The target is a cyclophilin-like domain-containing protein from Bacillota, and the sequence studied may represent a single domain of it. The site spans two regions: a largely hydrophobic helix near the N-terminus, and a patch of strands and loops further along the chain.

Target sequence: MKRTRSLLFITVFSLSVLLAGCSNSEQAESKPGSSASVQVEASSESQTTDSETIEEENSVMNMIVQVGGSTFTATLEENAAVNALVEMMERGPVTIQMSDYSGFEKVGPLGTSLPTSNSQTTTQAGDIVLYQGNQIVIFYGSNSWSYTRLGRIDDLTGWEEALGSGTVTVTFSLEA

The starting design is a minibinder of 64 residues with two helices, and it cannot be placed on the target with any confidence.

Starting sequence: DVDEKDIEKLETLISLYERKSEMLVQMIDNGAPEEKIEMVIKGIIKLYIEIYEQEIKILKQALQ

Folding the sequences together gives this model.
């Protein structure tokens, strides 16, 4: 059953990819966000100062990102995707082989799907996001797309050099 | 026999191709720098080649 559907999908996709590439029919402006994504008015809290609350019971989570021989620290967001990612990292480091197709990001499969809270996001160097629930994207440049934010590298010194060009193996963990 | 991991890889490549294709349209419409547009185009070409190679691999498995 799955194999039959997969074969049919492959055949149809090959034909569609050829036609889509030629026809400028990439009116793929059919952004799905057709519904009211106005779920939030509270975009006002880009407040820089973290509140070192009186009691550090729920301290901000950090993530270690190792690339080649370099180690970086990222500050994690607070959302359901991050909670699930932390649970994965609690069981052991998460190692992803990440590809680079466009010269501003590395992307690789997580191997599972996480809950998403997608929103239109303009990324910066150091941003770490989730795409389609199952792909991690780390940035050393910028683009605008629908992502779920996961975190951001704290110190970008040496970040782009460590990522290099081409495919790179990246390890995500809670401790070094 | 077709290996499910190879099907999963193909699905991931197709997803990336779709994202880069939509991204390219938006970048052109928004007047992104030509240099960045060219990089995305090259990335799309690389993805297209990888998709074909993966499809061939899967089709060969299906003939077994």

All structures and changes in binding described here come from computation, not from experiment. Each mutant is made from the running best and compared with it, and mutations always refer to the binder.

## Mutant 1: K20Y

K20Y, in the first helix, is predicted to boost binding greatly. With lysine here the binder has no reliable placement, whereas Tyr20 settles against target Tyr101, Ser102 and Glu105 and forms a hydrogen bond with Glu105. Tyrosine offers a broad, rigid ring together with a polar hydroxyl, a combination that probably suits this partly aromatic, partly acidic surface better than a flexible lysine. The mutant becomes the running best.

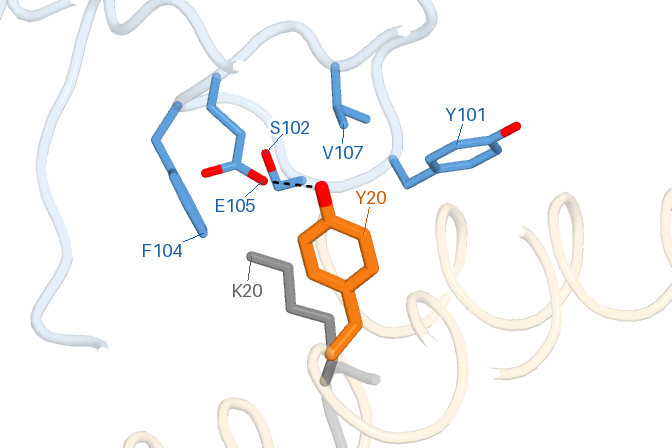
K20Y beside target Tyr101, Ser102, Phe104, Glu105 and Val107, with the old side chain in gray, the new one in orange and the target's residues in blue. Here and below, any dashes link polar atoms that lie close in one sampled model; the description keeps to bonds found in a majority of the models.

## Mutant 2: E38Q

E38Q, in the second helix, leaves predicted affinity essentially unchanged. Glu38 forms a salt bridge with target Arg3, while the neutral glutamine finds no lasting partner and the binder shifts. The ion pair apparently contributes little, as is common for charges exposed to water. The running best keeps Glu38.

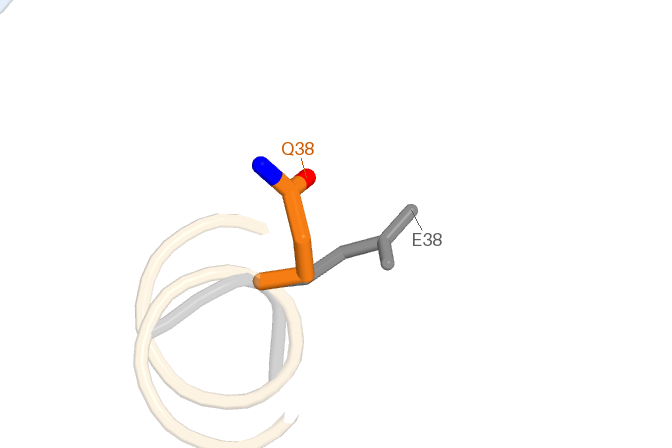
E38Q, with the old binder laid onto the new pose and no target residue near enough to draw.

## Mutant 3: K46P

With K46P, in the second helix, predicted affinity decreases. Lys46 lies against target Tyr101; proline gives up that contact, and binder Glu50, a turn away, loses its packing on the same ring. Proline lacks a backbone amide hydrogen, so it may distort the helix as well as removing a useful side chain. The mutation is dropped.

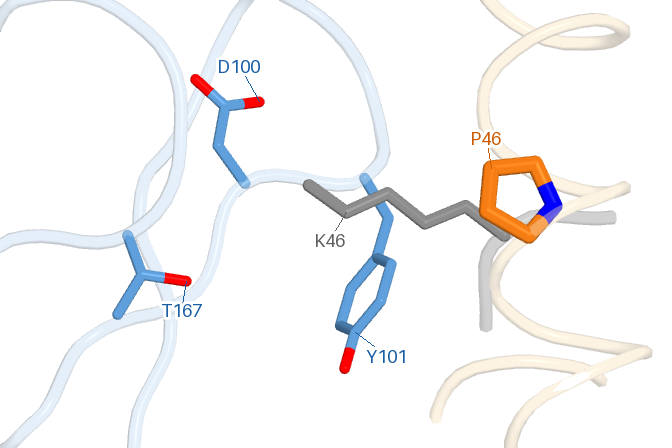
K46P with target Asp100, Tyr101 and Thr167.

## Mutant 4: E34I

E34I, early in the second helix, is predicted to be tolerated. Glu34 only grazes target Thr4, and isoleucine makes no stable contact. The binder moves and its Glu55 comes to rest on target Ile10, without net benefit. A hydrophobic side chain seems to have nothing to bury itself against here, and the running best stands.

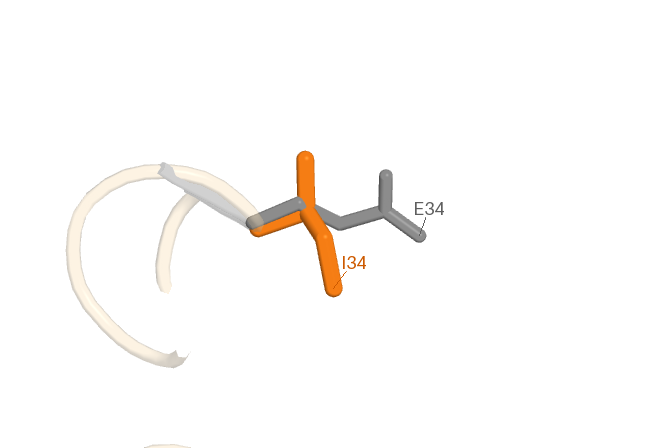
E34I, shown with the old binder superposed on the new pose and no target residue within drawing range.

## Mutant 5: E50R

E50R reverses a charge in the second helix and comes out level in the prediction. Glu50 both packs against target Tyr101 and hydrogen-bonds to it. Arginine does the same and adds a hydrogen bond to target Ser99. This suggests that a long polar side chain of either charge can serve, and that the extra bond is worth little. Glu50 is retained.

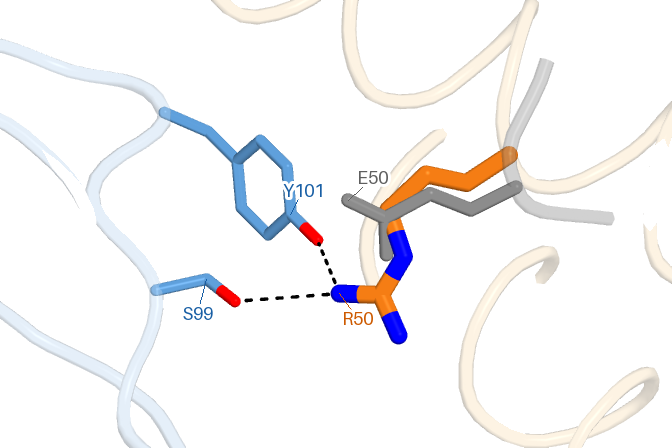
E50R with target Ser99 and Tyr101.

## Mutant 6: I37M and L47K

Together, I37M and L47K in the second helix are predicted to be severely damaging. Beforehand, Ile37 brushes target Thr4 and Leu47 rests on target Tyr101; afterwards, the binder has no dependable pose. Placing a charge where leucine meets an aromatic ring is a plausible cause, but the effects of the two mutations cannot be separated. Neither is kept.

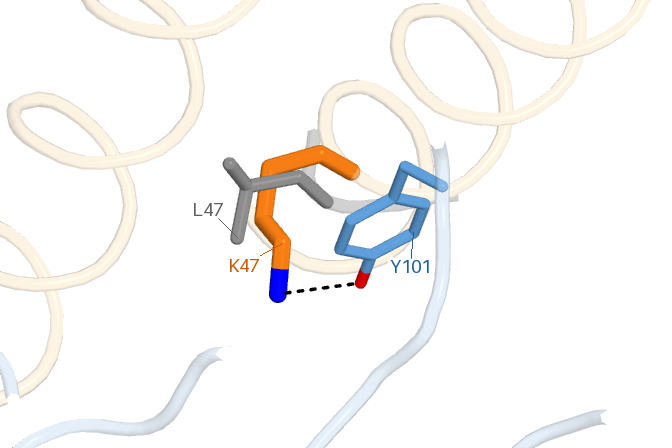
L47K with target Tyr101.

## Mutant 7: I44A

I44A, in the middle of the second helix, comes out behind in the prediction. Ile44 packs against Thr11 of the target's N-terminal helix, a contact that the short alanine does not hold. Binder Lys46 also loses its contact with target Tyr101, although a backbone hydrogen bond appears between binder Ser15 and target Tyr131. Isoleucine's bulk may help to seat the second helix, and it stays in the running best.

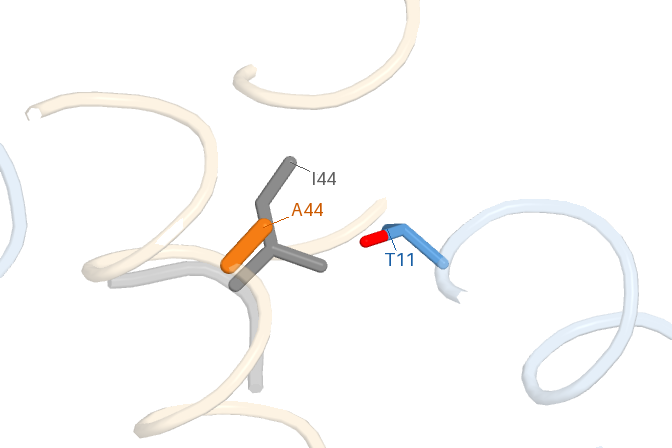
I44A with target Thr11.

## Mutant 8: K46F

K46F is predicted to diminish binding. Phenylalanine packs against target Tyr101 just as lysine does, so the contacts alone do not explain the loss. Since proline also falls short here, the position may prefer lysine's flexibility or positive charge, which both replacements lack. Lys46 remains.

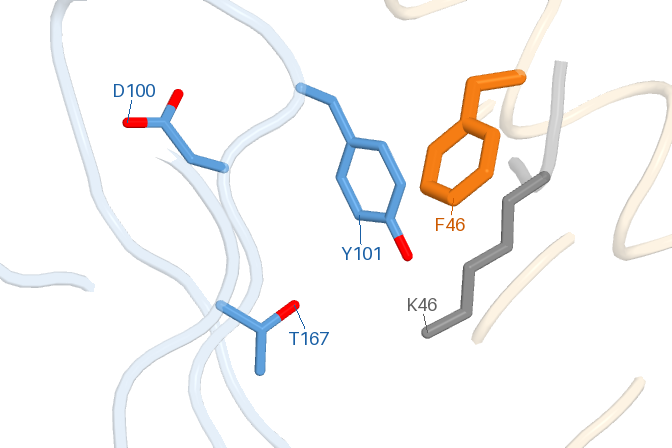
K46F with target Asp100, Tyr101 and Thr167.

## Mutant 9: L13G and Y52F

L13G in the first helix, combined with Y52F in the second, has no appreciable effect on predicted affinity. Leu13 makes only glancing contact with target Tyr101, as does Tyr52 with target Val17. Neither replacement engages the target steadily, and the pose changes. Both contacts seem dispensable, though opposing effects could be hidden within the pair. The running best is unchanged.

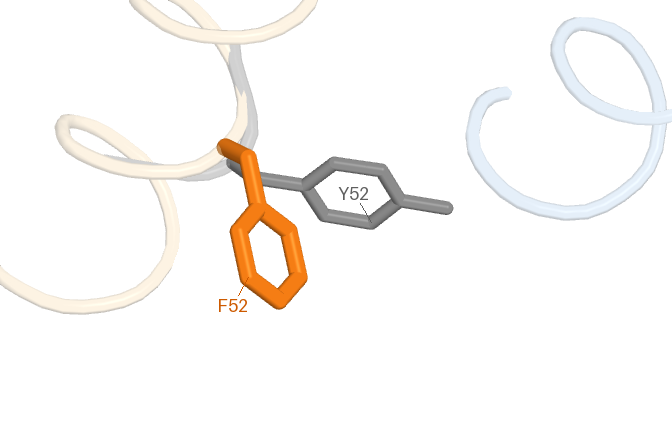
Y52F, with the old binder laid onto the new pose and no target residue close enough to show.

## Mutant 10: Y52E

Y52E is also predicted to be tolerated. Glutamate loses the tyrosine's faint contact with target Val17, and the binder again repositions. That an acid can replace an aromatic ring suggests that position 52 contributes little in this running best, which keeps its tyrosine.

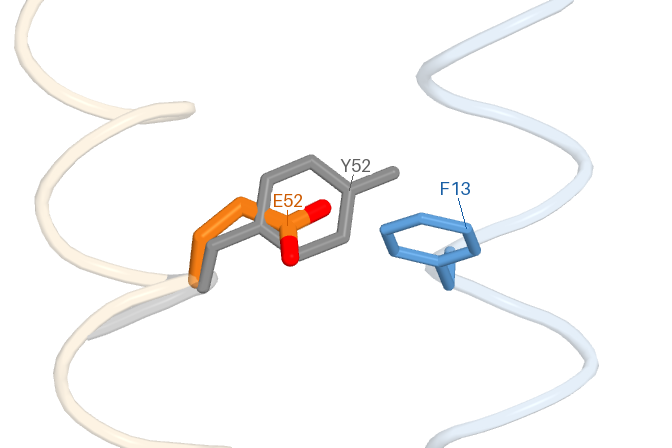
Y52E near target Phe13, with the old binder superposed on the new pose.

## Mutant 11: T12F

For T12F, in the first helix, predicted affinity increases. Thr12 packs only against target Gln135, whereas Phe12 keeps that contact and extends across target Val107, Gly108 and Pro109. Valine and proline supply nonpolar surface, and glycine leaves room for a ring to lie close to the strand, which probably favors the larger side chain.

The pose also adjusts. Binder Ser15 gains a hydrogen bond to target Gln135, while binder Leu16 and Tyr48 now pack against target Tyr101 and Val17, respectively. Part of the gain may come from this reseating of both helices. The mutant, carrying K20Y and T12F, becomes the running best.

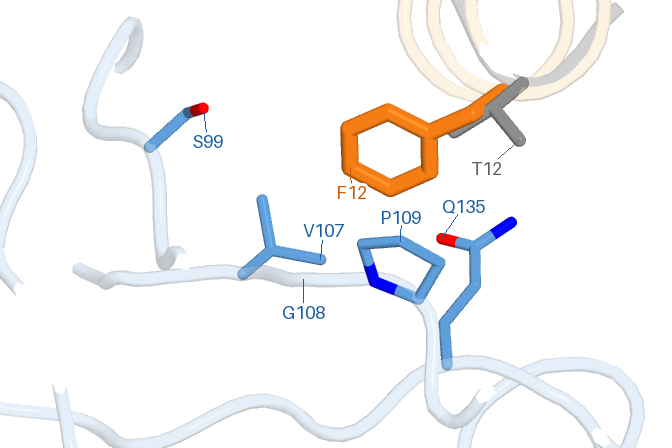
T12F with target Ser99, Val107, Gly108, Pro109 and Gln135, the old binder being laid onto the new pose.

## Mutant 12: E55N

E55N, late in the second helix, neither boosts nor diminishes predicted binding to any clear extent. Glu55 lies against target Ser14 and forms a hydrogen bond with it, but the shorter asparagine keeps neither interaction. Water can presumably satisfy these polar groups about as well as they satisfy each other. The mutation is not carried forward.

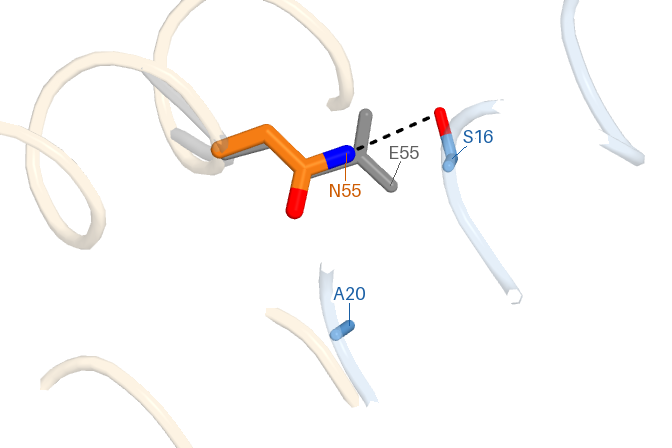
E55N near target Ser16 and Ala20, with the old binder superposed on the new pose.

## Mutant 13: E55S

E55S likewise comes out even with the running best in the prediction. Serine, smaller still, loses the contacts with target Ser14, and the binder shifts. The two replacements agree in suggesting that this hydrogen bond is not needed, although neither gives a reason to replace Glu55.

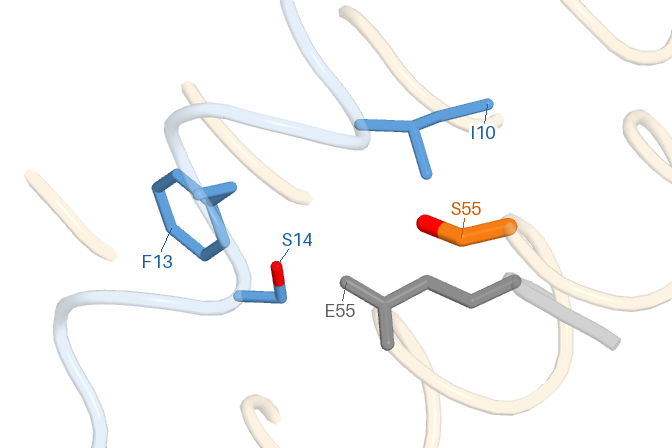
E55S with target Ile10, Phe13 and Ser14.

## Mutant 14: M23I and M39I

The pairing of M23I in the first helix with M39I in the second is predicted to be advantageous. Ile23 packs against the same target residues as Met23, namely Phe104, Asn143 and Trp145. Met39 rests on target Gly103, whereas Ile39 only skims target Tyr101, Ser102 and Gly103. Elsewhere, binder Tyr20 gains packing against target Phe104.

Isoleucine is shorter and less flexible than methionine, so the pair may let the binder fit more snugly against the loop carrying Phe104. Neither mutation is tested alone, and the credit cannot be assigned to either. Both enter the running best.

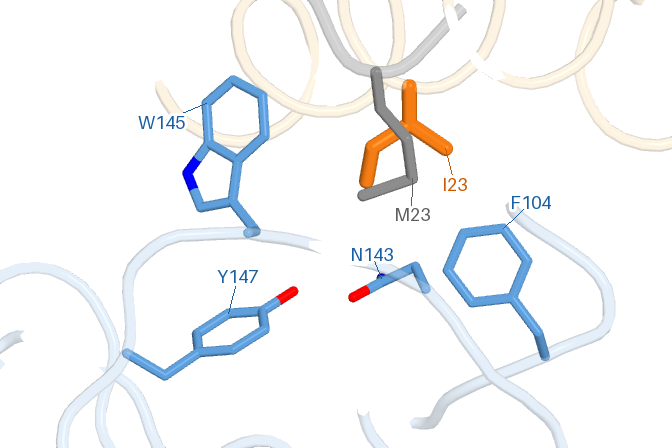
M23I with target Phe104, Asn143, Trp145 and Tyr147.

## Mutant 15: E18Q

Predicted affinity holds steady with E18Q, in the first helix. Neither glutamate nor glutamine has a persistent contact with the target, so removing the charge probably leaves the interface much as it is. The running best keeps Glu18.

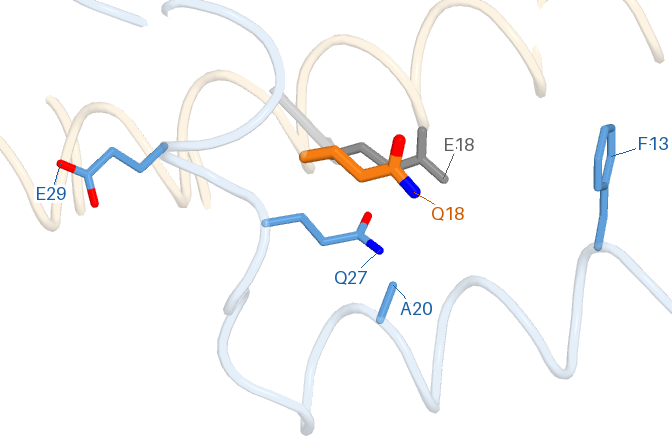
E18Q with target Phe13, Ala20, Gln27 and Glu29.

## Mutant 16: L47P

L47P falls far behind in the prediction. Proline still touches target Tyr101, as leucine does, but the pose shifts and contacts are lost across the site. Binder Ile14 parts from target Phe13, binder Ile23 from target Trp145, and binder Glu50 no longer packs on target Tyr101. Such dispersed losses suggest that proline deforms the second helix and with it the binding face. Together with the pair containing L47K, this points to a need for a nonpolar, helix-compatible residue. Leu47 stays.

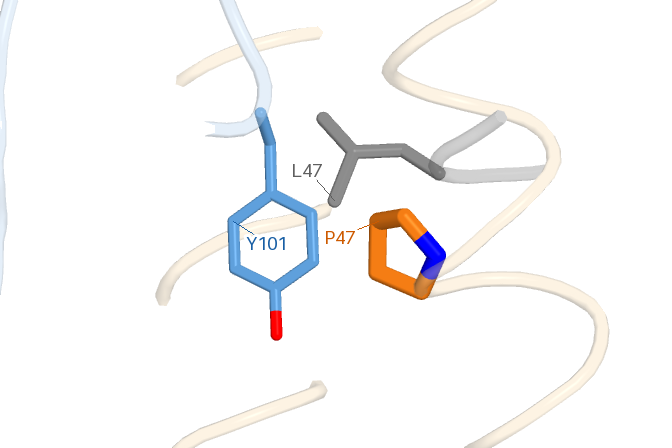
L47P with target Tyr101.

## Mutant 17: Y17K

Y17K, in the first helix, is predicted to be neutral for binding. Tyr17 has only a marginal contact with target Gly21, and lysine has no lasting one, while binder Glu55 gains packing against target Phe13. Position 17 appears to lie at the fringe of the interface, and the mutation is not adopted.

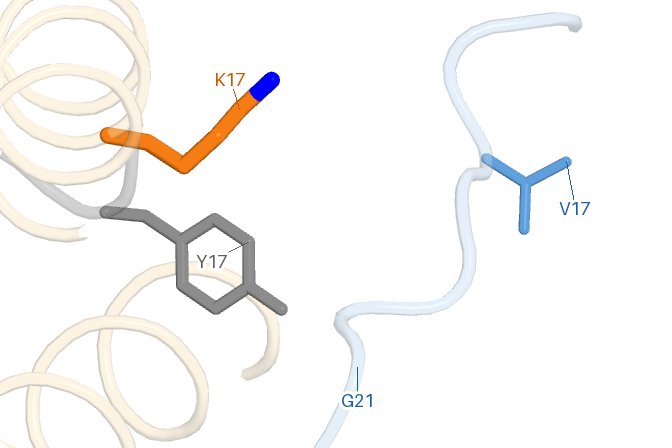
Y17K with target Val17 and Gly21.

## The overall best design

The overall best is mutant 14, which carries T12F, K20Y, M23I and M39I. It comes out far ahead of the starting design in the prediction, and its modelled interface is confident.

Final sequence: DVDEKDIEKLEFLISLYERYSEILVQMIDNGAPEEKIEIVIKGIIKLYIEIYEQEIKILKQALQ

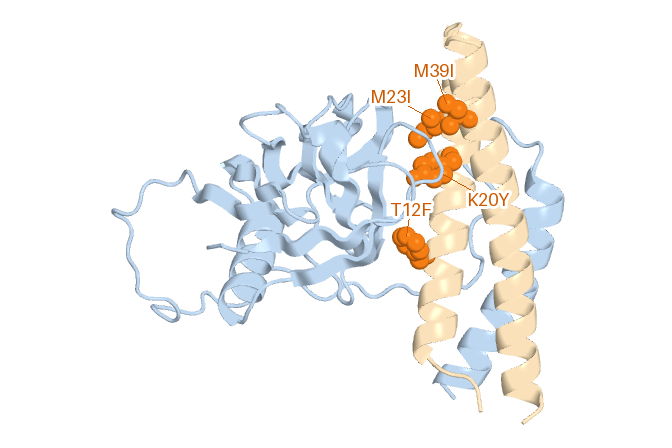
The whole final complex, with the target in pale blue, the binder in pale orange and the side chains that differ from the start as orange spheres.

## What the target wants from a binder

The predictions favor a first helix that presents aromatic and nonpolar side chains to the target's strands and loops. The best evidence is for tyrosine at binder position 20, which packs against target Tyr101, Ser102, Phe104 and Glu105 and hydrogen-bonds to Glu105. Next comes phenylalanine at position 12, covering target Val107 to Pro109 and Gln135. Isoleucine at position 23, against target Phe104 and Trp145, is favored jointly with isoleucine at position 39.

Other contacts on this helix are modelled but untested by mutation. Binder Leu16 meets target Tyr101 and Val107, and binder Ser15 hydrogen-bonds to target Gln135. Binder Arg19 forms a salt bridge with target Glu105, packs on Tyr131 and Trp145, and hydrogen-bonds to Tyr147.

The second helix helps to enclose target Tyr101. Here the predictions favor lysine at binder position 46 and leucine at 47, accept glutamate or arginine at 50, and prefer isoleucine to alanine at 44. Binder Ile14, Tyr48, Tyr52 and Ile58 lie along the target's N-terminal helix, although the mutations tried at peripheral positions, including 17, 18, 34, 38, 52 and 55, bring no predicted gain.

The predictions argue against proline at 46 or 47, phenylalanine at 46, and the combination of I37M with L47K. Overall, they favor well-fitted packing around target Tyr101, Phe104 and Val107, supported by intact binder helices, over additional polar contacts at the edges.